The starting design was a 66-residue minibinder whose two helices lay against a phage head-tail joining protein. The document describes only computed structures and predicted outcomes, none of them measured in an experiment.

Starting design: SELEELKARLLQIQDEYDRAWFEAYRRAEDGEDEEEEEAEEAKLSKMDKEFMEIYNRVQELLAAQQ

Target: MAGGRLSDRIRVQRMVREGSTITGWADLELTPGVPLVLWADMNETPGGDTTVGGRQEAARQATIRLRATMPAYQVEASDRIVARGAVWKIRGAPAQSEARADVLVIACEEWVQPPDFGD

Co-folded model of the target and the binder:
């Protein structure tokens, strides 16, 4: 698939809390005032061709590959990815590639109606 | 201030590092030129070192403010 030939710049978002109250999603920062910016090899699989419980889901599926370095290790399973004009739900914990220990693999699916907090 | 300068430097390295990493990753997948691969890895190693030194210094400065 041609998607693996182009690097994608991805953003990671994490739920924002004030005390115990969730107030929204914000871009994850490497440290306060410094955005976390990651370039990734992102490969989509057609979501419409995948049968799940006999229903075609509109959500696209994707695999994101990152170099396993300190910035990439900041990503958590509860975070969401913003890439390719869409928001992606992370499926499961990021895991090192079995073939390459220096690569992290994130399975994700498009969040067609991503939750919006603060309203 | 030293903190703000270091934060700006971290941002610069993230942009440069990500692109260099991606180019090296793609070349490694294609099994291309061994000499170019070594040069790319050396560049990435140097950037990794600089990044971590600066990141650690930023964390020290932030901790000192608390």
């Amino acid at each position: 698939m041609a998607g693996g030939r182009l690097s994608d710049r991805i953003r990671v978002q994490r739920m924002v809390r004030e005390g115990s109250t969730i107030t929204g999603w914000a871009d994850l920062e490497l440290t306060p005032g410094v955005p976390l910016v990651l370039w990734a090899d992102m490969n989509e699989t057609p979501g419409g061709d995948t049968t799940v419980g006999g229903r075609q889901e509109a959500a696209r599926q994707a695999t994101i590959r990152l170099r396993a370095t300190m910035p990439a290790y900041q990503v958590e399973a509860s975070d969401r990815i913003v890439a390719r004009g869409a928001v992606w739900k992370i499926r499961g914990a990021p895991a090192q590639s079995e073939a390459r220990a220096d690569v992290l693999v994130i399975a994700c699916e498009e969040w067609v109606q991503p939750p919006d907090f603060g309203d | 201030s030293e903190l703000e300068e270091l934060k700006a430097r971290l941002l610069q390295i993230q942009d440069e590092y990500d692109r260099a990493w991606f180019e090296a990753y793609r070349r490694a997948e294609d099994g291309e030129d061994e000499e170019e691969e070594e040069a790319e890895e050396a560049k990435l190693s140097k950037m990794d070192k600089e990044f971590m030194e600066i990141y650690n210094r930023v964390q020290e400065l932030l901790a000192a403010q608390q």

Helix 1 made most of the contacts. Its Q14 and D18 hydrogen-bonded to the target's backbone at P35, V37 and W39, while its W21, F22, Y25 and R26 covered a patch including the target's R5, S7, D41, R67 and V103. From helix 2, F51 and Y55 rested on the target's L30 and M70. Each design below was compared with the template, the best design up to that point, and mutations always refer to the binder.

L10S+L11Y+L62M ranked far lower than the starting design. L11 had rested on the target's P35, while L10 and L62 only grazed nearby loop residues. No reliable binding pose emerged, so the damage could not be traced to particular contacts.

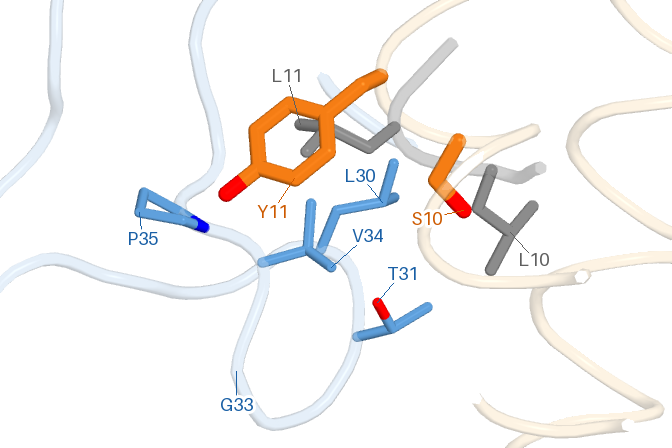
L11Y and L10S near the target's L30, V34 and P35, with old side chains in gray, new ones in orange and target residues in blue. These views use one predicted model apiece and draw its polar contacts as dashes; the text follows the consensus of the predictions, so the two can differ.

Q14S+F22I+Y25A+Q59Y was expected to hurt badly. Q14 had bonded to the target's backbone and Q59 to its T31, while F22 and Y25 flanked its D41. Shrinking several contacting side chains at once may have removed too much surface, but the prediction gave no dependable pose to check.

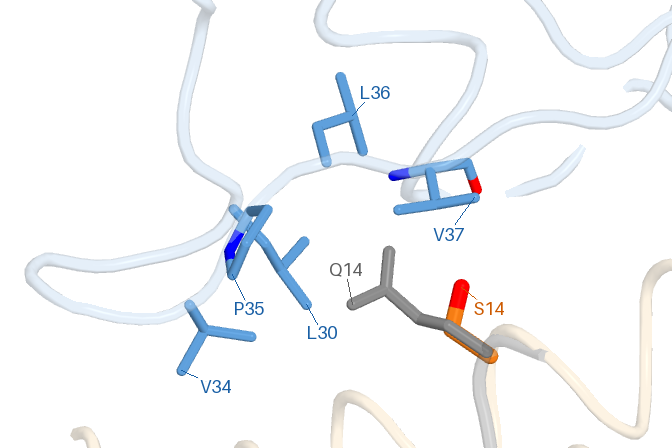
Q14S, laid onto the earlier design's pose, near the target's P35, L36 and V37.

L11Y+Y25F+R26F+Y55S also underperformed heavily in silico. It replaced R26, a hydrogen-bond donor to the backbone of the target's R5, and stripped away the ring that Y55 had laid on the target's L30 and M70. Its placement on the target was too uncertain to interpret.

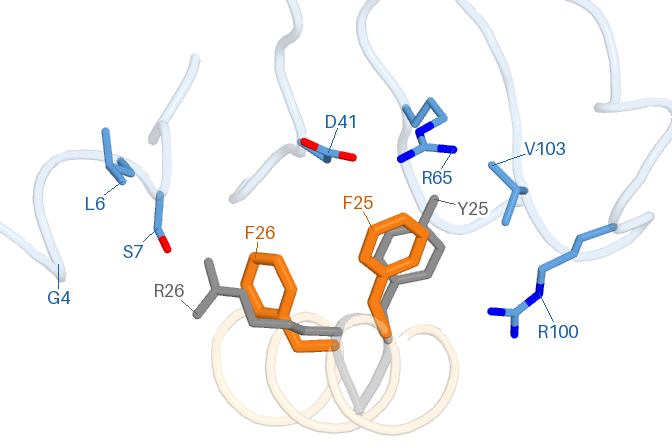
Y25F and R26F near the target's L6, S7, D41 and V103.

Y25L+R26Y ranked higher and became the template. L25 leaned on the target's R100, where Y25 had touched D41 and V103. Y26 lay against the target's R5, L6 and D41 and hydrogen-bonded to D41, a natural role for a ring tipped with a hydroxyl. The binder's E29 also gained salt bridges to the target's R5 and R65. Removing an arginine from this arginine-rich neighborhood may have contributed.

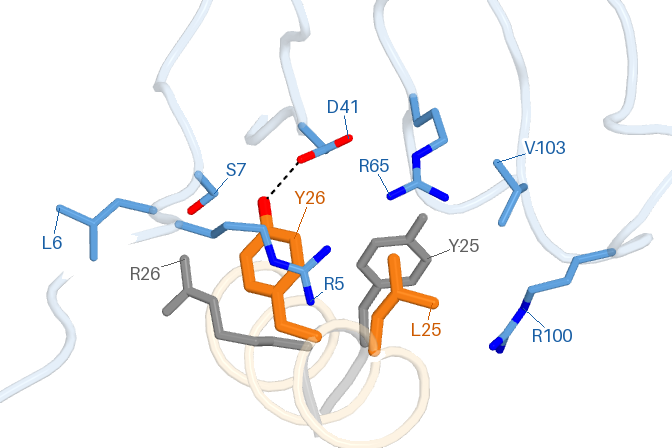
R26Y and Y25L among the target's R5, L6, D41 and R100.

L11A+Q14N+F22I+Y55F was expected to help and was carried forward. The shorter N14 gave up the bond to the target's P35 backbone, kept the one to V37, and added contacts with L30 and R67. A11 only brushed the target's V34, I22 still covered its S7, A40 and D41, and F55 stayed on its M70. F22I had earlier been part of a much poorer design, a reminder that a combination's result says little about any one member.

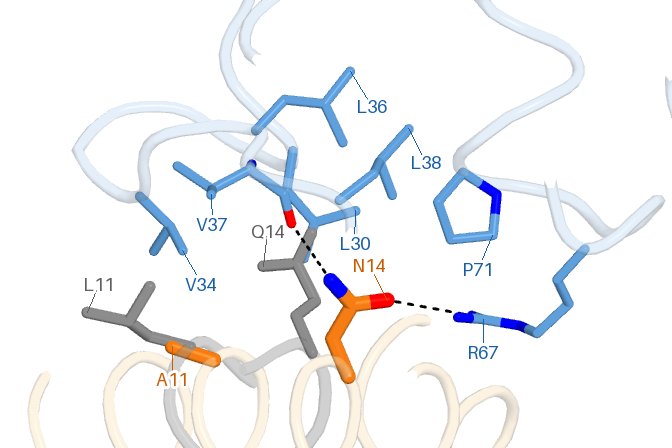
Q14N and L11A near the target's L30, V34, V37 and R67.

With L10R+D15K+F51I+L62Q, the design ranked far lower. In the template, L10 and F51 had touched the target's L30, L62 its P32, and D15 had hydrogen-bonded to its W39. No credible pose was found, though adding positive charge opposite an arginine-rich surface was a plausible liability.

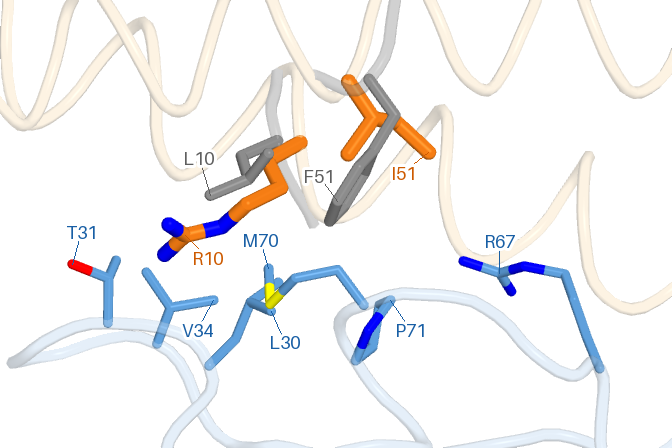
F51I and L10R, laid onto the earlier design's pose, near the target's L30, M70 and P71.

A11Y+D18N+A28F+L62R underperformed the template in silico. Y11 and R62 gained hydrogen bonds to the target's R9 and T31, while F28 found no lasting partner. N18 still touched the target's W39, but lacked D18's bond to that residue's backbone and its salt bridge to R67. The gains on the flanks perhaps failed to offset these central losses.

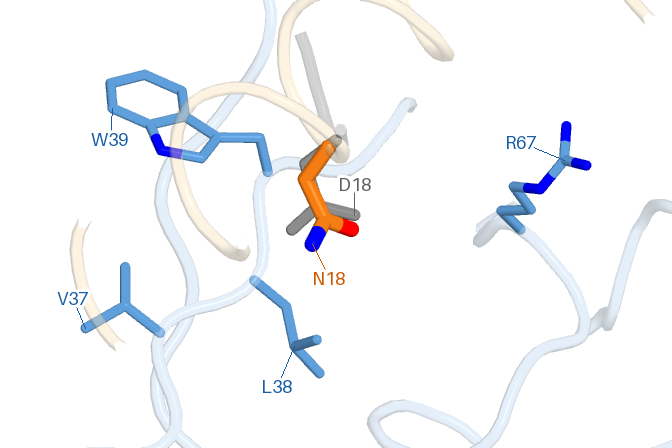
D18N beside the target's L38, W39 and R67.

L25F+E29R was expected to hurt considerably. F25 traded the target's R100 for D41 and V103. More tellingly, E29's salt bridges to the target's R5 and R65 gave way to an arginine close to R5. Turning attraction into repulsion was the likelier cause, although the two mutations were not separated.

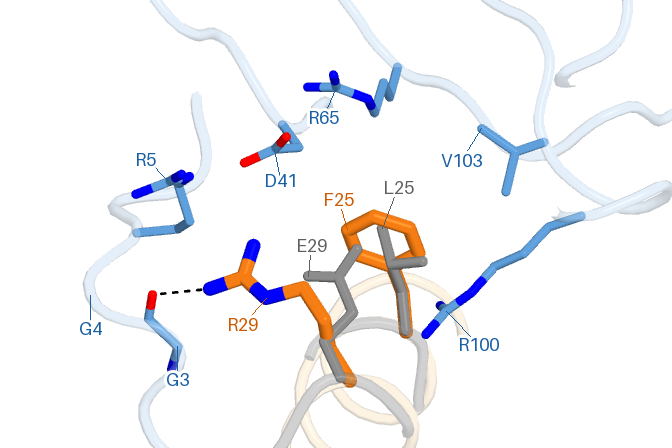
L25F and E29R near the target's R5, D41, R65 and V103.

A11L+N14Q+Y26R, which restored three starting residues, ranked lower. L11 and Q14 returned to the target's P35, and R26 formed a salt bridge with its D41. Meanwhile, the binder's D18 and W21 lost hydrogen bonds to the target's backbone at W39 and D102. The new contacts may have come at the expense of the fit elsewhere along the helix.

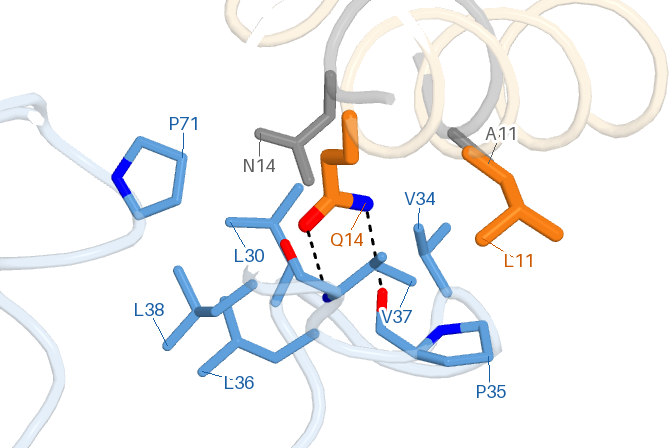
N14Q and A11L near the target's L30, P35 and V37.

Y17E+D18S+R19H outperformed the template in silico and replaced it. Where Y17 had simply packed against the target's R67, E17 formed a salt bridge, as did the binder's D48. S18 gave up its own bridge to that arginine but kept the contacts with the target's L38 and W39, including the backbone bond that N18 had lacked. H19 stayed on the target's W39. Position 18 thus appeared not to need a charge, at least with other acids serving the arginine.

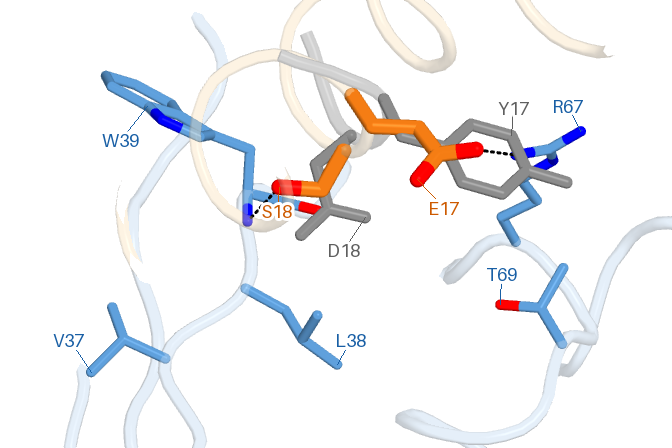
D18S and Y17E beside the target's L38, W39 and R67.

E29P+L44M+F51H+V58I ranked much lower. P29 abandoned the salt bridges to the target's R5 and R65, and proline also tends to disrupt helices. The more polar H51 kept the target's P71 but lost L30 and M70. Closer packing of M44 on the target's R67 and I58 on its T31 apparently could not compensate.

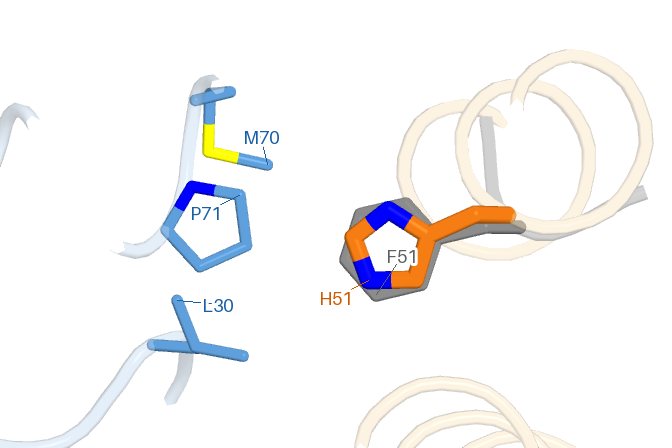
F51H facing the target's L30, M70 and P71.

H19W+D30Q+L44D+D48Y underperformed by a wide margin in silico. W19 remained on the target's W39, D44 made a backbone hydrogen bond to its R67, and Y48 reached its T69 and M70. However, the salt bridges from the binder's D30 and D48 to the target's R5 and R67 disappeared, which may have outweighed the additions.

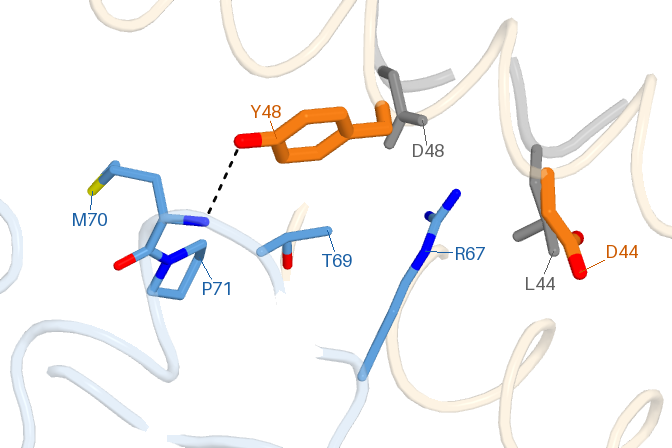
D48Y and L44D near the target's R67, T69 and M70.

D15G+L62A was expected to hurt severely. D15 had formed a salt bridge with the target's R9 and a hydrogen bond with its W39, and glycine could supply neither. A62 no longer held the target's P32. Either loss could have mattered, as could glycine's tendency to loosen a helix.

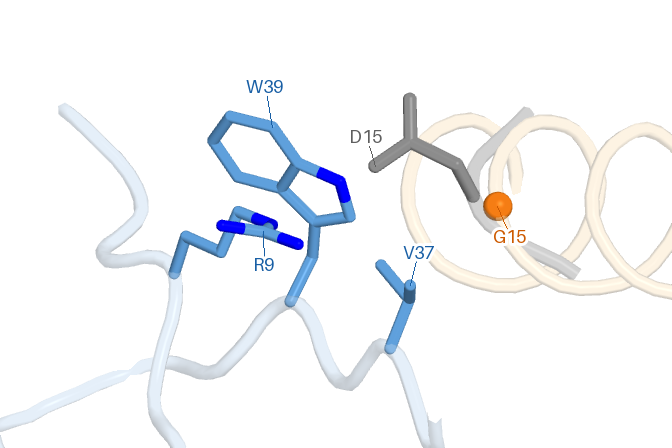
D15G opposite the target's R9, V37 and W39.

L10N+L44E ranked far lower, although both positions scarcely met the target before or after. Elsewhere, the binder's S18 lost contact with the target's L38, and W21 lost a hydrogen bond to its D102. These small changes did not explain so large a drop; the leucines may have been supporting the binder's own fold.

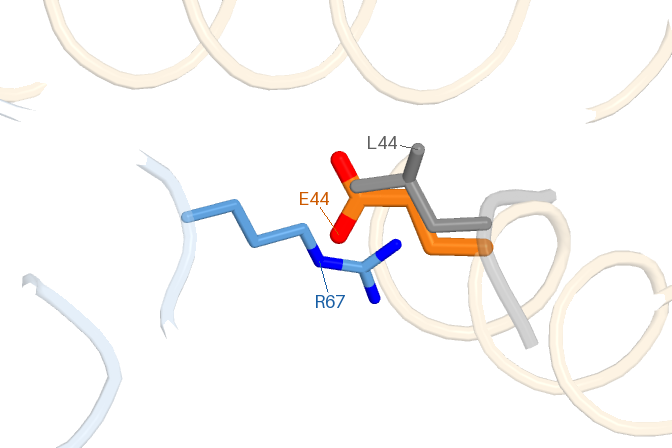
L44E near the target's R67.

For I22L+E29R+L44F, the outcome was again a far lower rank. L22 touched the same target residues as I22, and F44 settled against the target's R67. R29 forfeited E29's salt bridges, and the binder's D30 lost its bridge to the target's R5 as well. This strengthened the inference that position 29 needed an acid.

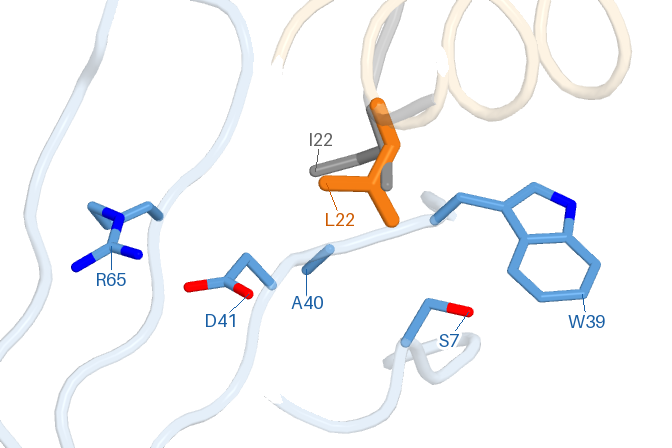
I22L among the target's S7, W39, A40 and D41.

N14Q+W21F+I22M+Y26H ranked about level with the template, which was retained. Q14 regained the target's P35 backbone, F21 lost the tryptophan's contacts with L66 and its hydrogen bond to D102, and M22 reached L66 instead. H26 preserved packing on the target's R5 and the hydrogen bond to its D41. These positions seemed to tolerate related side chains, unless gains and losses simply cancelled.

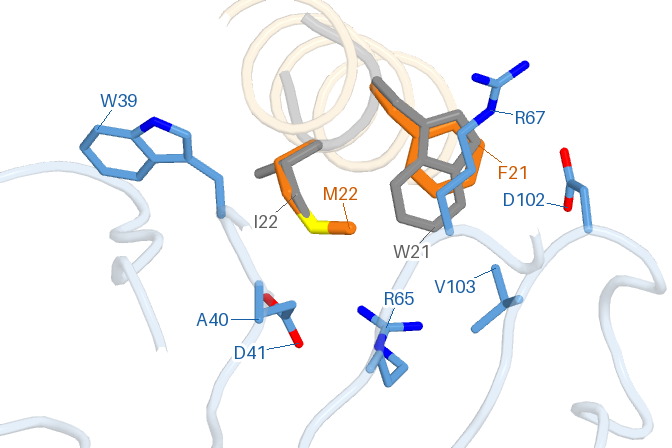
I22M and W21F near the target's W39, D41, R67, D102 and V103.

W21F+S45D+D48H+V58I outperformed the template in silico and was adopted. F21 packed on the target's L66, R67, D102 and V103 without the tryptophan's hydrogen bond. D45, at a previously idle position, took over the salt bridge to the target's R67 as H48 turned to its T69, and I58 made fuller contact with its T31. Unlike the design with D48Y, this one replaced the bridge it gave up, which may have helped.

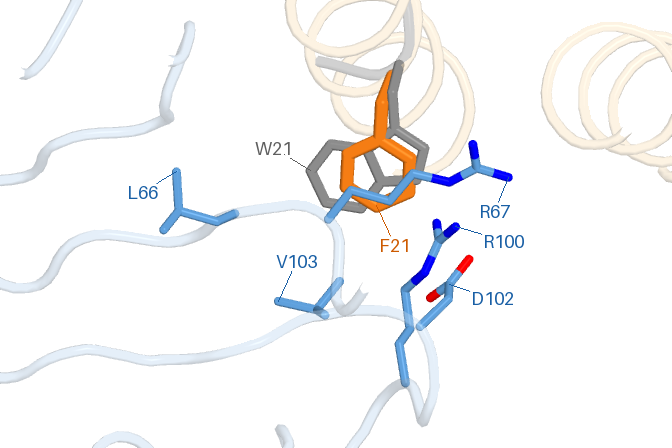
W21F against the target's L66, R67, D102 and V103.

That design was the best overall and ranked far higher than the start, with a confidently predicted interface. It carried L11A+Q14N+Y17E+D18S+R19H+W21F+F22I+Y25L+R26Y+S45D+D48H+Y55F+V58I.

Final design: SELEELKARLAQINDEESHAFIEALYRAEDGEDEEEEEAEEAKLDKMHKEFMEIFNRIQELLAAQQ

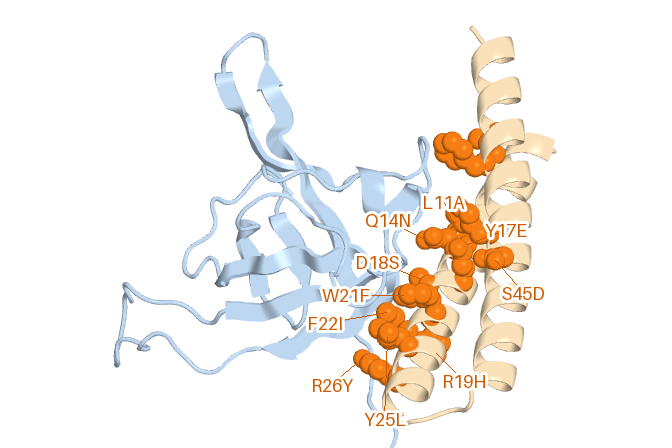
The whole final complex, with the target in pale blue, the binder in pale orange and side chains that differ from the start as orange spheres.

Although no mutation was tested alone, the predictions favored a binder that met this target's arginines with acids: D15 for the target's R9, E17 and D45 for its R67, E29 for its R5 and R65, and D30 for its R5. Along helix 1, they favored compact polar residues, N14 and S18, bonding to the target's backbone at V37 and W39. Beyond these, they favored an aromatic ring at 21, aliphatic side chains at 22 and 25, and a ring at 26 able to hydrogen-bond to the target's D41. On helix 2, they favored nonpolar F51, M52 and F55 over the target's M70, with I58 and L62 against its T31 and P32.

The changes to avoid were those that removed an acid without replacing its salt bridge, put positive charge at binder position 15 or 29, or introduced glycine or proline there. Every design with tyrosine at 11, or with a replacement for L10, L44, F51 or L62, also ranked lower, so the predictions favored keeping even the leucines that hardly touched the target.